User: Which surface of the staphylococcal secretory antigen SsaA does this antibody Fv cover?

Target: MKFKKLLSRLLLATGIMFAGTFTYQNIEHTHVSHAASYNYYNRGQCTWWAYQRRAQLGKPVSNRWGNAKNWYYNAQRSGYRTGHIPRRYAVMQSTAGYYGHVAVVERVYNNGSILVSEYNYNVPLGYGTRYLSRSAARSYNYIY

Starting antibody: VH: EVQLLESGGGLVQPGGSLRLSCAASGFTFSSYIMHWVRQAPGKGLEWVSSIFPRVSITYYNYKVKGRFTISRDNSKNTLYLQMNSLRAEDTAVYYCARGRSFWFDIWGQGTMVTVSS VL: DIQMTQSPSSVSASVGDRVTITCRASQGINLNLAWYQQKPGKAPKLLIYAASYLQSGVPSRFSGSGSGTDFTLTISSLQPEDFATYYCQQFFKEPFTFGQGTRLEIK

The predicted pose of the binder on its target:
Amino acid sequence: MKFKKLLSRLLLATGIMFAGTFTYQNIEHTHVSHAASYNYYNRGQCTWWAYQRRAQLGKPVSNRWGNAKNWYYNAQRSGYRTGHIPRRYAVMQSTAGYYGHVAVVERVYNNGSILVSEYNYNVPLGYGTRYLSRSAARSYNYIY
Amino acid sequence: EVQLLESGGGLVQPGGSLRLSCAASGFTFSSYIMHWVRQAPGKGLEWVSSIFPRVSITYYNYKVKGRFTISRDNSKNTLYLQMNSLRAEDTAVYYCARGRSFWFDIWGQGTMVTVSS
Amino acid sequence: DIQMTQSPSSVSASVGDRVTITCRASQGINLNLAWYQQKPGKAPKLLIYAASYLQSGVPSRFSGSGSGTDFTLTISSLQPEDFATYYCQQFFKEPFTFGQGTRLEIK
């Protein structure tokens, strides 16, 4: 398996980096597209968390989608499946506010309510979770 | 009231191993990032390792990576640090801490680890 | 590593004084800074996180400000129980480093 990785293989935007070693099913996810080992989003931001969590889940997103408010559109242009119905491990995206917001759907309950994980929503620059009702959850965009 | 209680420190020879534990109470353990931070006698503070609450994301100071392993058991509200290949420079008080990110809002009392021959 | 440099190394002040401690990062860290108080023989206690947010249970005489590379902790009216060593800490990039500390002594 060229899984288990090691590699230093990171890429990027260019040969900026390189490196790596690693571990496979341990934690720290595995890699992804070009520049995949490199989280270009600022630590503490919602985009940093969503990138990190998706990479760990083996469902990478781009490290170059910019502000959260642009993620839905940029995901569509990048060939991701998108929609308005929450699914486990989807990115939940809002264009509200100057930068928008993103979170990761951790659970979807039988009644359609959800639990999300996020940074920089109720805890400045920090980790938190939220429960959202079915109707609230359906008011957001999702990147699958 | 939120409490963190470390245990497992002691005297060990270089190259040896110790396992530290931290018992948490008074809060929802599975909602917090947990950390180890150390302080050598008479010295400042040094972050050691962190582990996220519901996922297997871990972070290590490069000085301990490959020798130390952080883990947690959310069903027992307990944080662990397995320390292998110990060196004299690992001598410190080891604090368990919690946070919503990489700041440390509650700390335990610490447990002393002394590495000397 | 991001080096955190505190000034002054120590300060002596009287009860009621306004005290200011500074922290400088060797590169930009946005708002990713925390302040701690540590008394002898005790664990550190969080005072301020994200540069300016007061931790629950911390007296309002403590405040934090700054962004980028230059940060300040202010005690607006010093109390006898504020005798301690104060540390800043960045959480922008691993390893998450602390300043060397500032000892505050009450005259």
């Amino acid at each position: 398996m060229k899984f288990k990785k090691l590699l230093s293989r990171l890429l990027l935007a260019t040969g900026i980096m390189f490196a790596g070693t690693f571990t496979y099913q341990n934690i720290e996810h595995t890699h992804v597209s070009h520049a995949a080992s490199y989280n270009y989003y600022n630590r503490g931001q919602c985009t940093w968390w969503a990138y990190q969590r998706r990479a760990q889940l083996g469902k990478p997103v781009s490290n170059r989608w910019g502000n959260a408010k642009n993620w839905y559109y940029n995901a569509q242009r990048s060939g991701y499946r998108t929609g308005h119905i929450p699914r486990r491990y989807a990115v939940m995206q809002s264009t509200a506010g100057y930068y928008g917001h993103v979170a990761v759907v951790e659970r979807v309950y039988n009644n359609g309510s959800i639990l999300v994980s996020e940074y920089n929503y109720n805890v400045p620059l920090g980790y938190g979770t939220r429960y959202l009702s079915r109707s609230a959850a359906r008011s957001y965009n999702y990147i699958y | 009231e939120v409490q963190l209680l470390e245990s497992g420190g002691g005297l060990v020879q270089p190259g040896g191993s110790l396992r530290l534990s931290c018992a948490a109470s008074g809060f929802t353990f599975s909602s917090y990032i947990m950390h180890w931070v150390r302080q050598a006698p008479g010295k400042g503070l040094e972050w050691v390792s962190s582990i996220f609450p519901r996922v297997s994301i871990t972070y290590y100071n490069y000085k301990v990576k490959g020798r130390f392993t952080i883990s947690r058991d959310n069903s027992k509200n307990t944080l662990y640090l397995q320390m292998n290949s110990l060196r004299a420079e690992d001598t410190a008080v080891y604090y368990c801490a919690r946070g919503r990110s990489f700041w440390f809002d509650i700390w335990g009392q610490g447990t002393m680890v002394t590495v000397s021959s | 590593d991001i080096q955190m440099t505190q000034s002054p190394s120590s300060v002596s002040a009287s009860v009621g004084d306004r005290v200011t401690i500074t922290c400088r990062a060797s590169q930009g860290i946005n708002l990713n800074l925390a302040w701690y108080q540590q008394k002898p023989g005790k664990a550190p206690k969080l005072l301020i996180y994200a540069a300016s947010y007061l931790q629950s249970g911390v007296p309002s005489r403590f405040s934090g400000s700054g962004s980028g590379t230059d940060f300040t902790l202010t005690i607006s009216s010093l109390q006898p129980e504020d005798f301690a060593t104060y540390y800043c800490q960045q959480f922008f990039k691993e390893p998450f480093t602390f300043g060397q500390g500032t000892r505050l002594e009450i005259k």

Model: It covers a helix bearing Trp49, Gln52, Arg53 and Gln56, the strand residues Tyr119 and Tyr127 with the loop between them, and another loop carrying Arg43. Heavy CDR2 lies against the helix and both tyrosines, while heavy CDR3 and the light chain share the loops.

All structures and binding outcomes here are computed, and none comes from experiment. Numbering is sequential along each chain. Antibody residues are marked heavy or light, and the rest belong to the target.

User: What happens with heavy V55I, heavy F102N and light E94D together?

Model: This mutant ranks lower than the starting design, which stays. Heavy Ile55 keeps the contact with Arg53 and adds Trp49, but Arg43 loses both the ring of heavy Phe102 and its salt bridge to light Glu94. The shorter replacements hardly reach it. The antibody also shifts, and heavy Ser101 leaves Tyr119 for the Leu125 backbone. A looser hold on Arg43 is a plausible cause, though the substitutions are not separated.

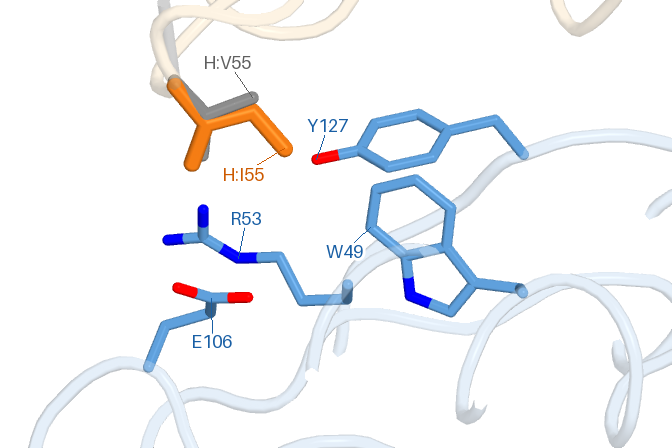
Heavy V55I near target Trp49, Arg53, Glu106 and Tyr127, with the old side chain gray, the new one orange and target residues blue. Here and below, any dashes link polar atoms that lie close in one sampled model; some don't hold up in repeat predictions, and the text doesn't count them.

User: And light F92G?

Model: It is predicted to bind better and becomes the best design so far. This CDR3 position hydrogen-bonds to Arg43 through its backbone, which glycine does too, so the ring appears dispensable. Light Phe91 loses its contact with Leu125, and nothing in the contacts explains the gain.

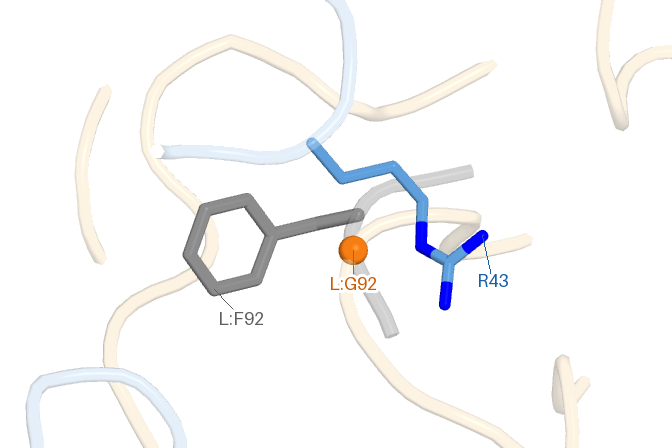
Light F92G beside target Arg43.

User: What does adding heavy I33F do?

Model: The calculation favors it, so it is carried forward with light Gly92. In CDR1, heavy Ile33 only grazes Tyr119 and Tyr127, whereas phenylalanine rests against both, probably because its ring spans the gap. The pose adjusts as well: heavy Phe52 trades Tyr127 for Trp48 and Gln52, and heavy Ile57 leaves Trp49.

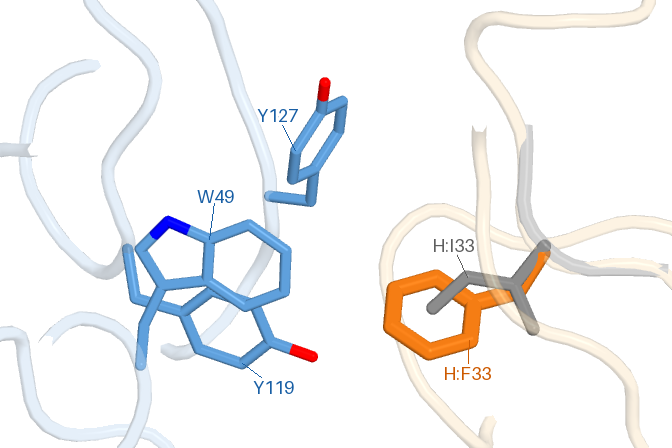
Heavy I33F with target Trp49, Tyr119 and Tyr127.

User: How about light Y53Q?

Model: Predicted affinity is about the same, and the tyrosine stays. Despite a shift in pose, either side chain lies against Pro124, suggesting that this CDR2 contact does not need an aromatic ring.

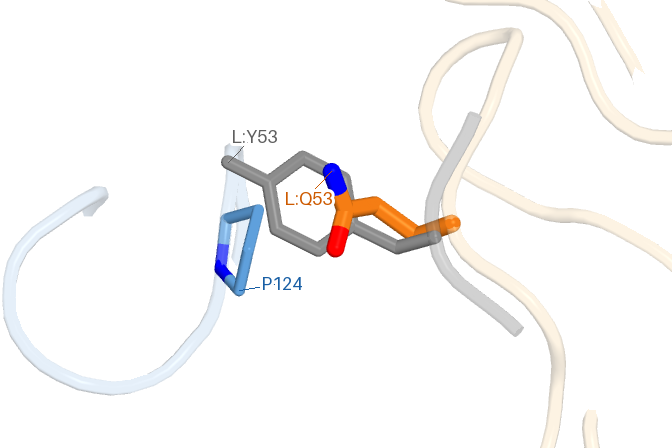
Light Y53Q next to target Pro124.

User: What comes of heavy F102A?

Model: It underperforms the best design so far in silico. Heavy Phe102 in CDR3 lies against Arg43, while alanine makes no lasting contact with the target. Aromatic rings pair well with arginine's flat, charged end, so losing that partner is the likely cost. The antibody also moves, separating heavy Ser101 from Tyr119 and taking heavy Phe52 from Trp48 to Gln56.

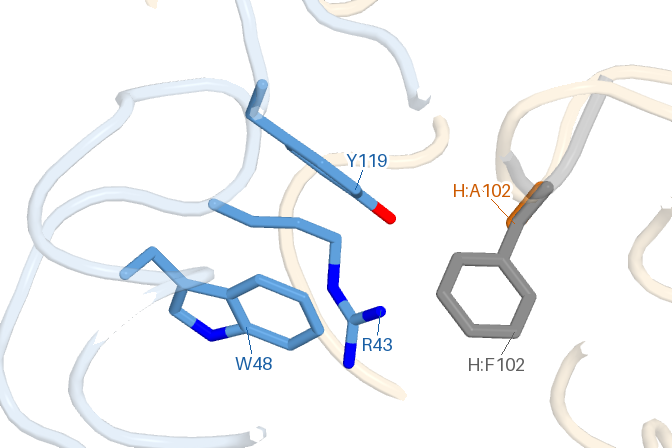
Heavy F102A with target Arg43, Trp48 and Tyr119.

User: Suppose heavy F52W, heavy S101Y and light A50Y are combined?

Model: That mutant ranks far lower and is dropped. Beforehand, heavy Phe52 sits against the helix, heavy Ser101 hydrogen-bonds to Tyr119, and light Ala50 touches Leu125. Afterward the antibody cannot be placed reliably, so its contacts are unknown. All three side chains grow at occupied positions, which suggests crowding without identifying a culprit.

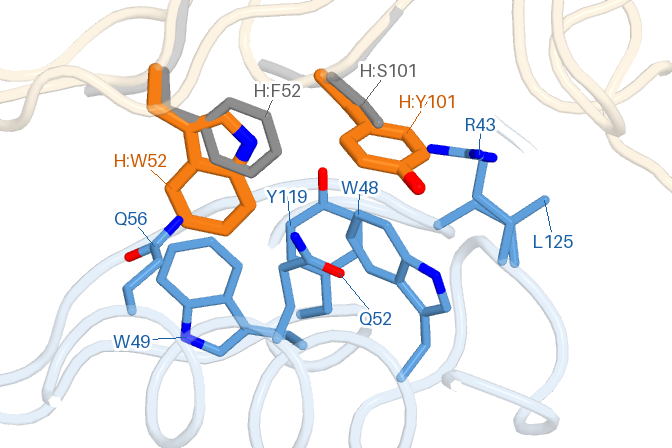
Heavy F52W and S101Y overlaid on the earlier pose, among target residues including Trp48, Trp49, Tyr119 and Leu125.

User: What about heavy T58L?

Model: The ranking is essentially unchanged, and threonine is kept. Neither side chain at this CDR2 position stays in touch with the target, which probably explains the indifference.

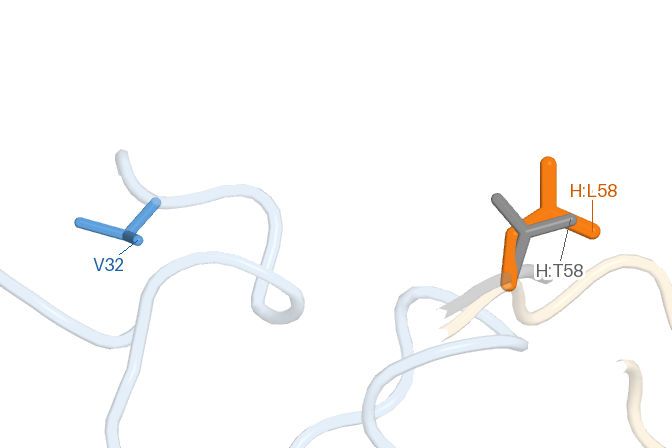
Heavy T58L, shown with target Val32.

User: How does heavy R100M fare?

Model: Its predicted affinity is far lower, so arginine remains. Methionine preserves both the contact with Val123 and the hydrogen bond between the CDR3 and Tyr127 backbones. Only the contact of heavy Phe52 with Trp48 disappears, which hardly explains so large a drop. Arginine's charge or polarity may matter, but that is an inference.

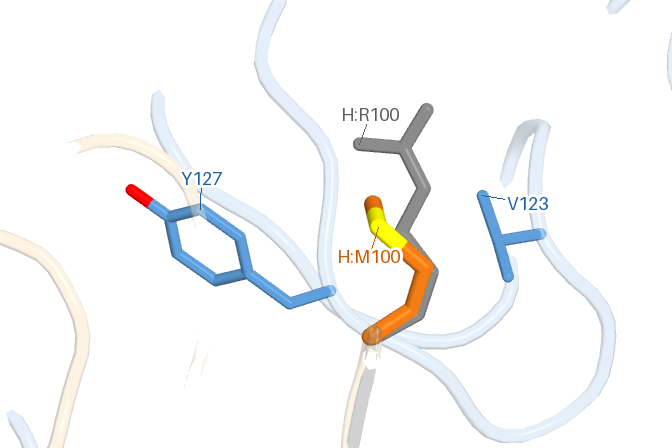
Heavy R100M beside target Val123 and Tyr127.

User: And heavy F33Y, F52M and S56W as a group?

Model: They are strongly disfavored by the calculation, and none is kept. Heavy Tyr33 gains a hydrogen bond to Tyr119 but gives up Tyr127. Heavy Met52 retains Trp49 while losing Trp48 and Gln52. Heavy Trp56 reaches Phe3, where serine had no regular partner, and in the altered pose heavy Phe102 comes away from Arg43. The new contacts apparently fail to repay those lost, though no single substitution can be blamed.

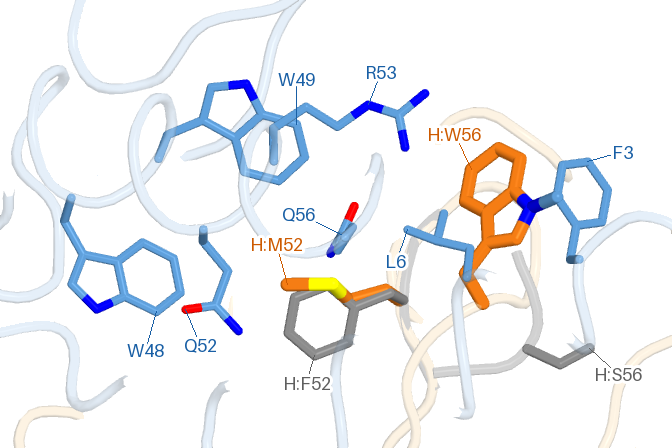
Heavy F52M and S56W with target residues including Phe3, Trp48, Trp49 and Gln52.

User: What is the effect of heavy R54L?

Model: It ranks about level with the best design so far and is not adopted. Heavy Arg54 in CDR2 only brushes Glu106 and Tyr127, and leucine brushes just Tyr127, so neither seems to contribute much. Heavy Phe52 loses Trp48 here too, with no evident penalty.

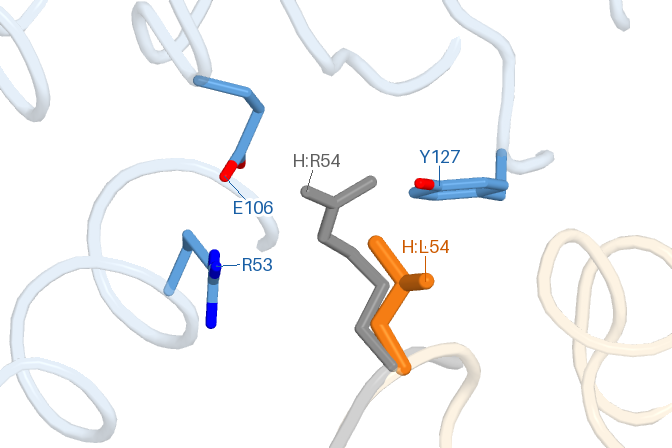
Heavy R54L near target Arg53, Glu106 and Tyr127.

User: What about heavy S101P?

Model: This mutant is predicted to bind far worse, and serine stays. No dependable arrangement of the complex emerges. Proline lacks the hydroxyl that serine can offer Tyr119, removes a backbone NH and restricts the loop's shape. Any of these could unsettle heavy CDR3.

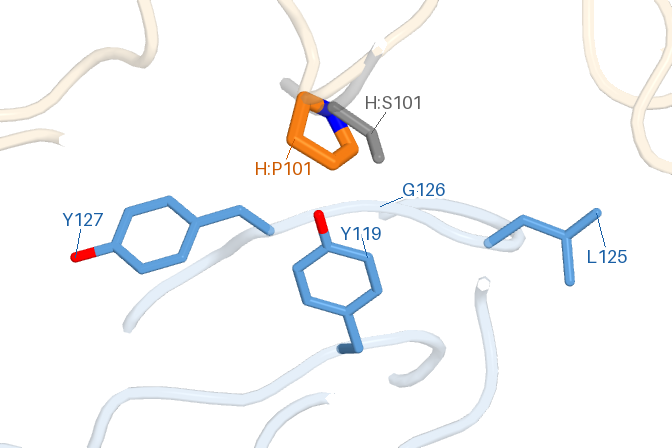
Heavy S101P overlaid on the earlier pose, with target Tyr119, Leu125, Gly126 and Tyr127.

User: How do heavy R54V, heavy S101I and light N32Y perform together?

Model: They underperform by a wide margin in silico and are discarded. The placement is again too uncertain to read contacts from. Isoleucine puts a branched hydrocarbon where heavy Ser101 bonds to Tyr119, and tyrosine replaces light Asn32, a CDR1 hydrogen-bond partner of the Arg43 backbone. Since heavy position 54 tolerates leucine, those two substitutions are likelier causes than the valine.

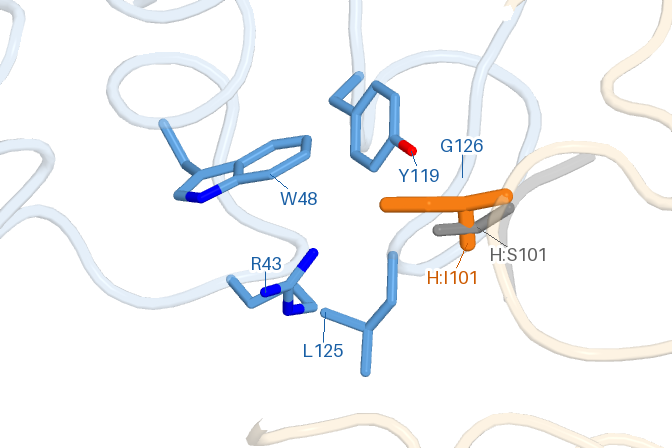
Heavy S101I overlaid on the earlier pose, with target Arg43, Trp48, Tyr119, Leu125 and Gly126.

User: What happens with heavy F33L, heavy R54F and light G92L?

Model: Predicted affinity is higher, making this the best design so far. Where arginine merely skimmed the surface, heavy Phe54 settles against Trp49, Arg53, Glu106 and Tyr127, whose rings and long side chains suit an aromatic partner. Heavy Leu33 keeps Tyr127 but loses Tyr119, and light Leu92 preserves the backbone bond to Arg43.

As the pose changes, heavy Phe52 exchanges Gln52 for both tyrosines, and heavy Ile57 regains Trp49. The new ring is an appealing explanation, but the gain belongs to the three substitutions jointly.

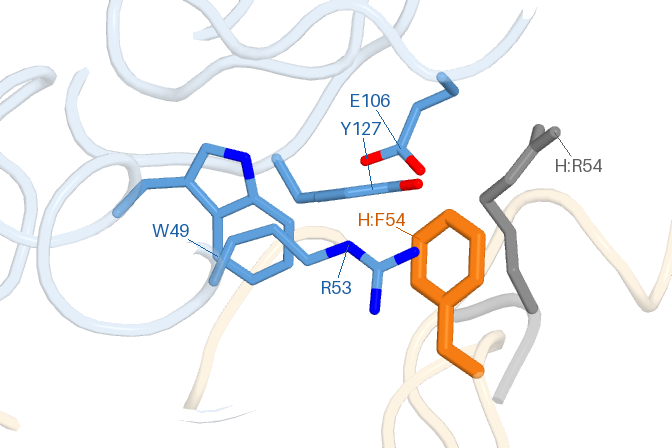
Heavy R54F with target Trp49, Arg53, Glu106 and Tyr127.

User: And heavy F102L on that background?

Model: It ranks far lower, so phenylalanine is retained. Leucine makes only glancing contact with Arg43 and Tyr119, and the antibody shifts, moving heavy Ser101 from Tyr119 to the Leu125 backbone. Taken with the alanine and asparagine mutants, this suggests that Arg43 needs a flat aromatic face and that hydrophobicity alone is insufficient.

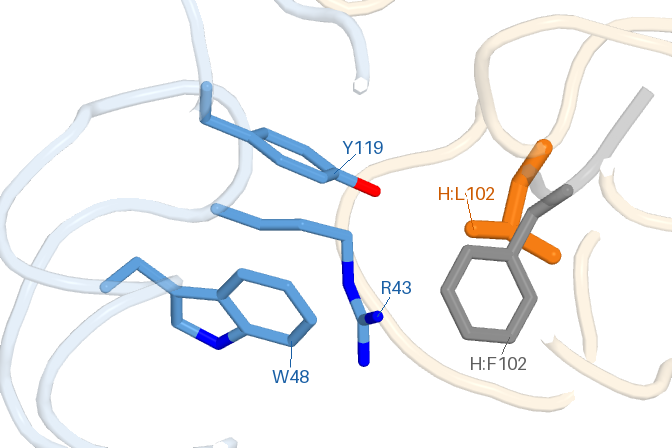
Heavy F102L with target Arg43, Trp48 and Tyr119.

User: What do heavy F52G, F54I and V55D give?

Model: This mutant outperforms the best design so far in silico, and all three substitutions are kept. Heavy Gly52 gives up the ring's contacts with Trp48, Trp49 and both tyrosines, and heavy Ile54 retains only Glu106. Heavy Val55 had no persistent contact in the preceding design, but aspartate lies against Trp49 and bonds to Gln56 through its own backbone.

The antibody resettles, with heavy Ile57 moving from Trp49 to Gln52, heavy Phe102 gaining Trp48 and heavy Leu33 leaving Tyr127. Heavy Ser101 switches its hydrogen bond from Tyr119 to the Leu125 backbone, so that switch is not always harmful. A less bulky CDR2 may fit the helix better, though the individual contributions are unknown.

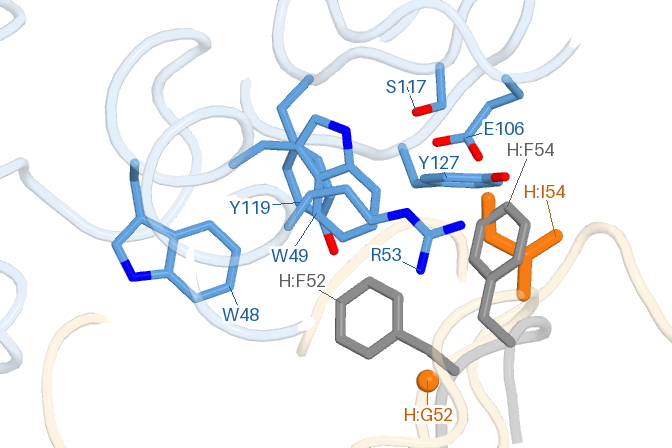
Heavy F54I and F52G among target residues including Trp48, Trp49, Glu106, Tyr119 and Tyr127.

User: Which design comes out best overall?

Model: That last mutant does, and it is predicted to bind far better than the starting antibody. Its net substitutions are heavy I33L, F52G, R54I and V55D, plus light F92L.

Final antibody: VH: EVQLLESGGGLVQPGGSLRLSCAASGFTFSSYLMHWVRQAPGKGLEWVSSIGPIDSITYYNYKVKGRFTISRDNSKNTLYLQMNSLRAEDTAVYYCARGRSFWFDIWGQGTMVTVSS VL: DIQMTQSPSSVSASVGDRVTITCRASQGINLNLAWYQQKPGKAPKLLIYAASYLQSGVPSRFSGSGSGTDFTLTISSLQPEDFATYYCQQFLKEPFTFGQGTRLEIK

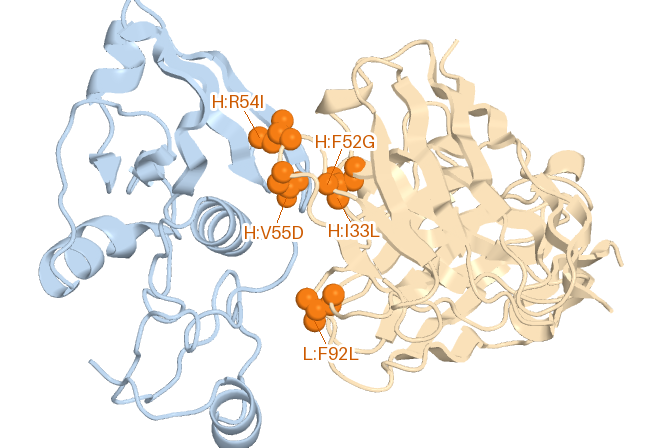
The final complex, with the target pale blue, the antibody pale orange and side chains that differ from the start as orange spheres.

User: What does this target want from a binder?

Model: The predictions favor a heavy CDR3 with arginine at 100, a small, hydrogen-bonding serine at 101 and an aromatic ring at 102 against Arg43. In the best model, Arg43 also has a salt bridge to light Glu94, contact with light Phe96, and hydrogen bonds with light Asn32 and the backbone of light Leu92. Heavy Trp103 and light Tyr49, Ala50, Tyr53 and Phe91 cover the target's nonpolar stretch from Val123 to Leu125, although most of these are never varied.

Heavy CDR2 has more freedom. Its favored combination is Gly52, Ile54 and Asp55, with heavy Pro53 against Tyr127 and heavy Ile57 and Tyr59 on the helix. Light positions 53 and 92 and heavy position 58 also tolerate change.

The predictions argue against removing the ring of heavy Phe102, exchanging heavy Arg100 for a neutral side chain such as methionine, or putting proline or, probably, a bulky residue in place of heavy Ser101.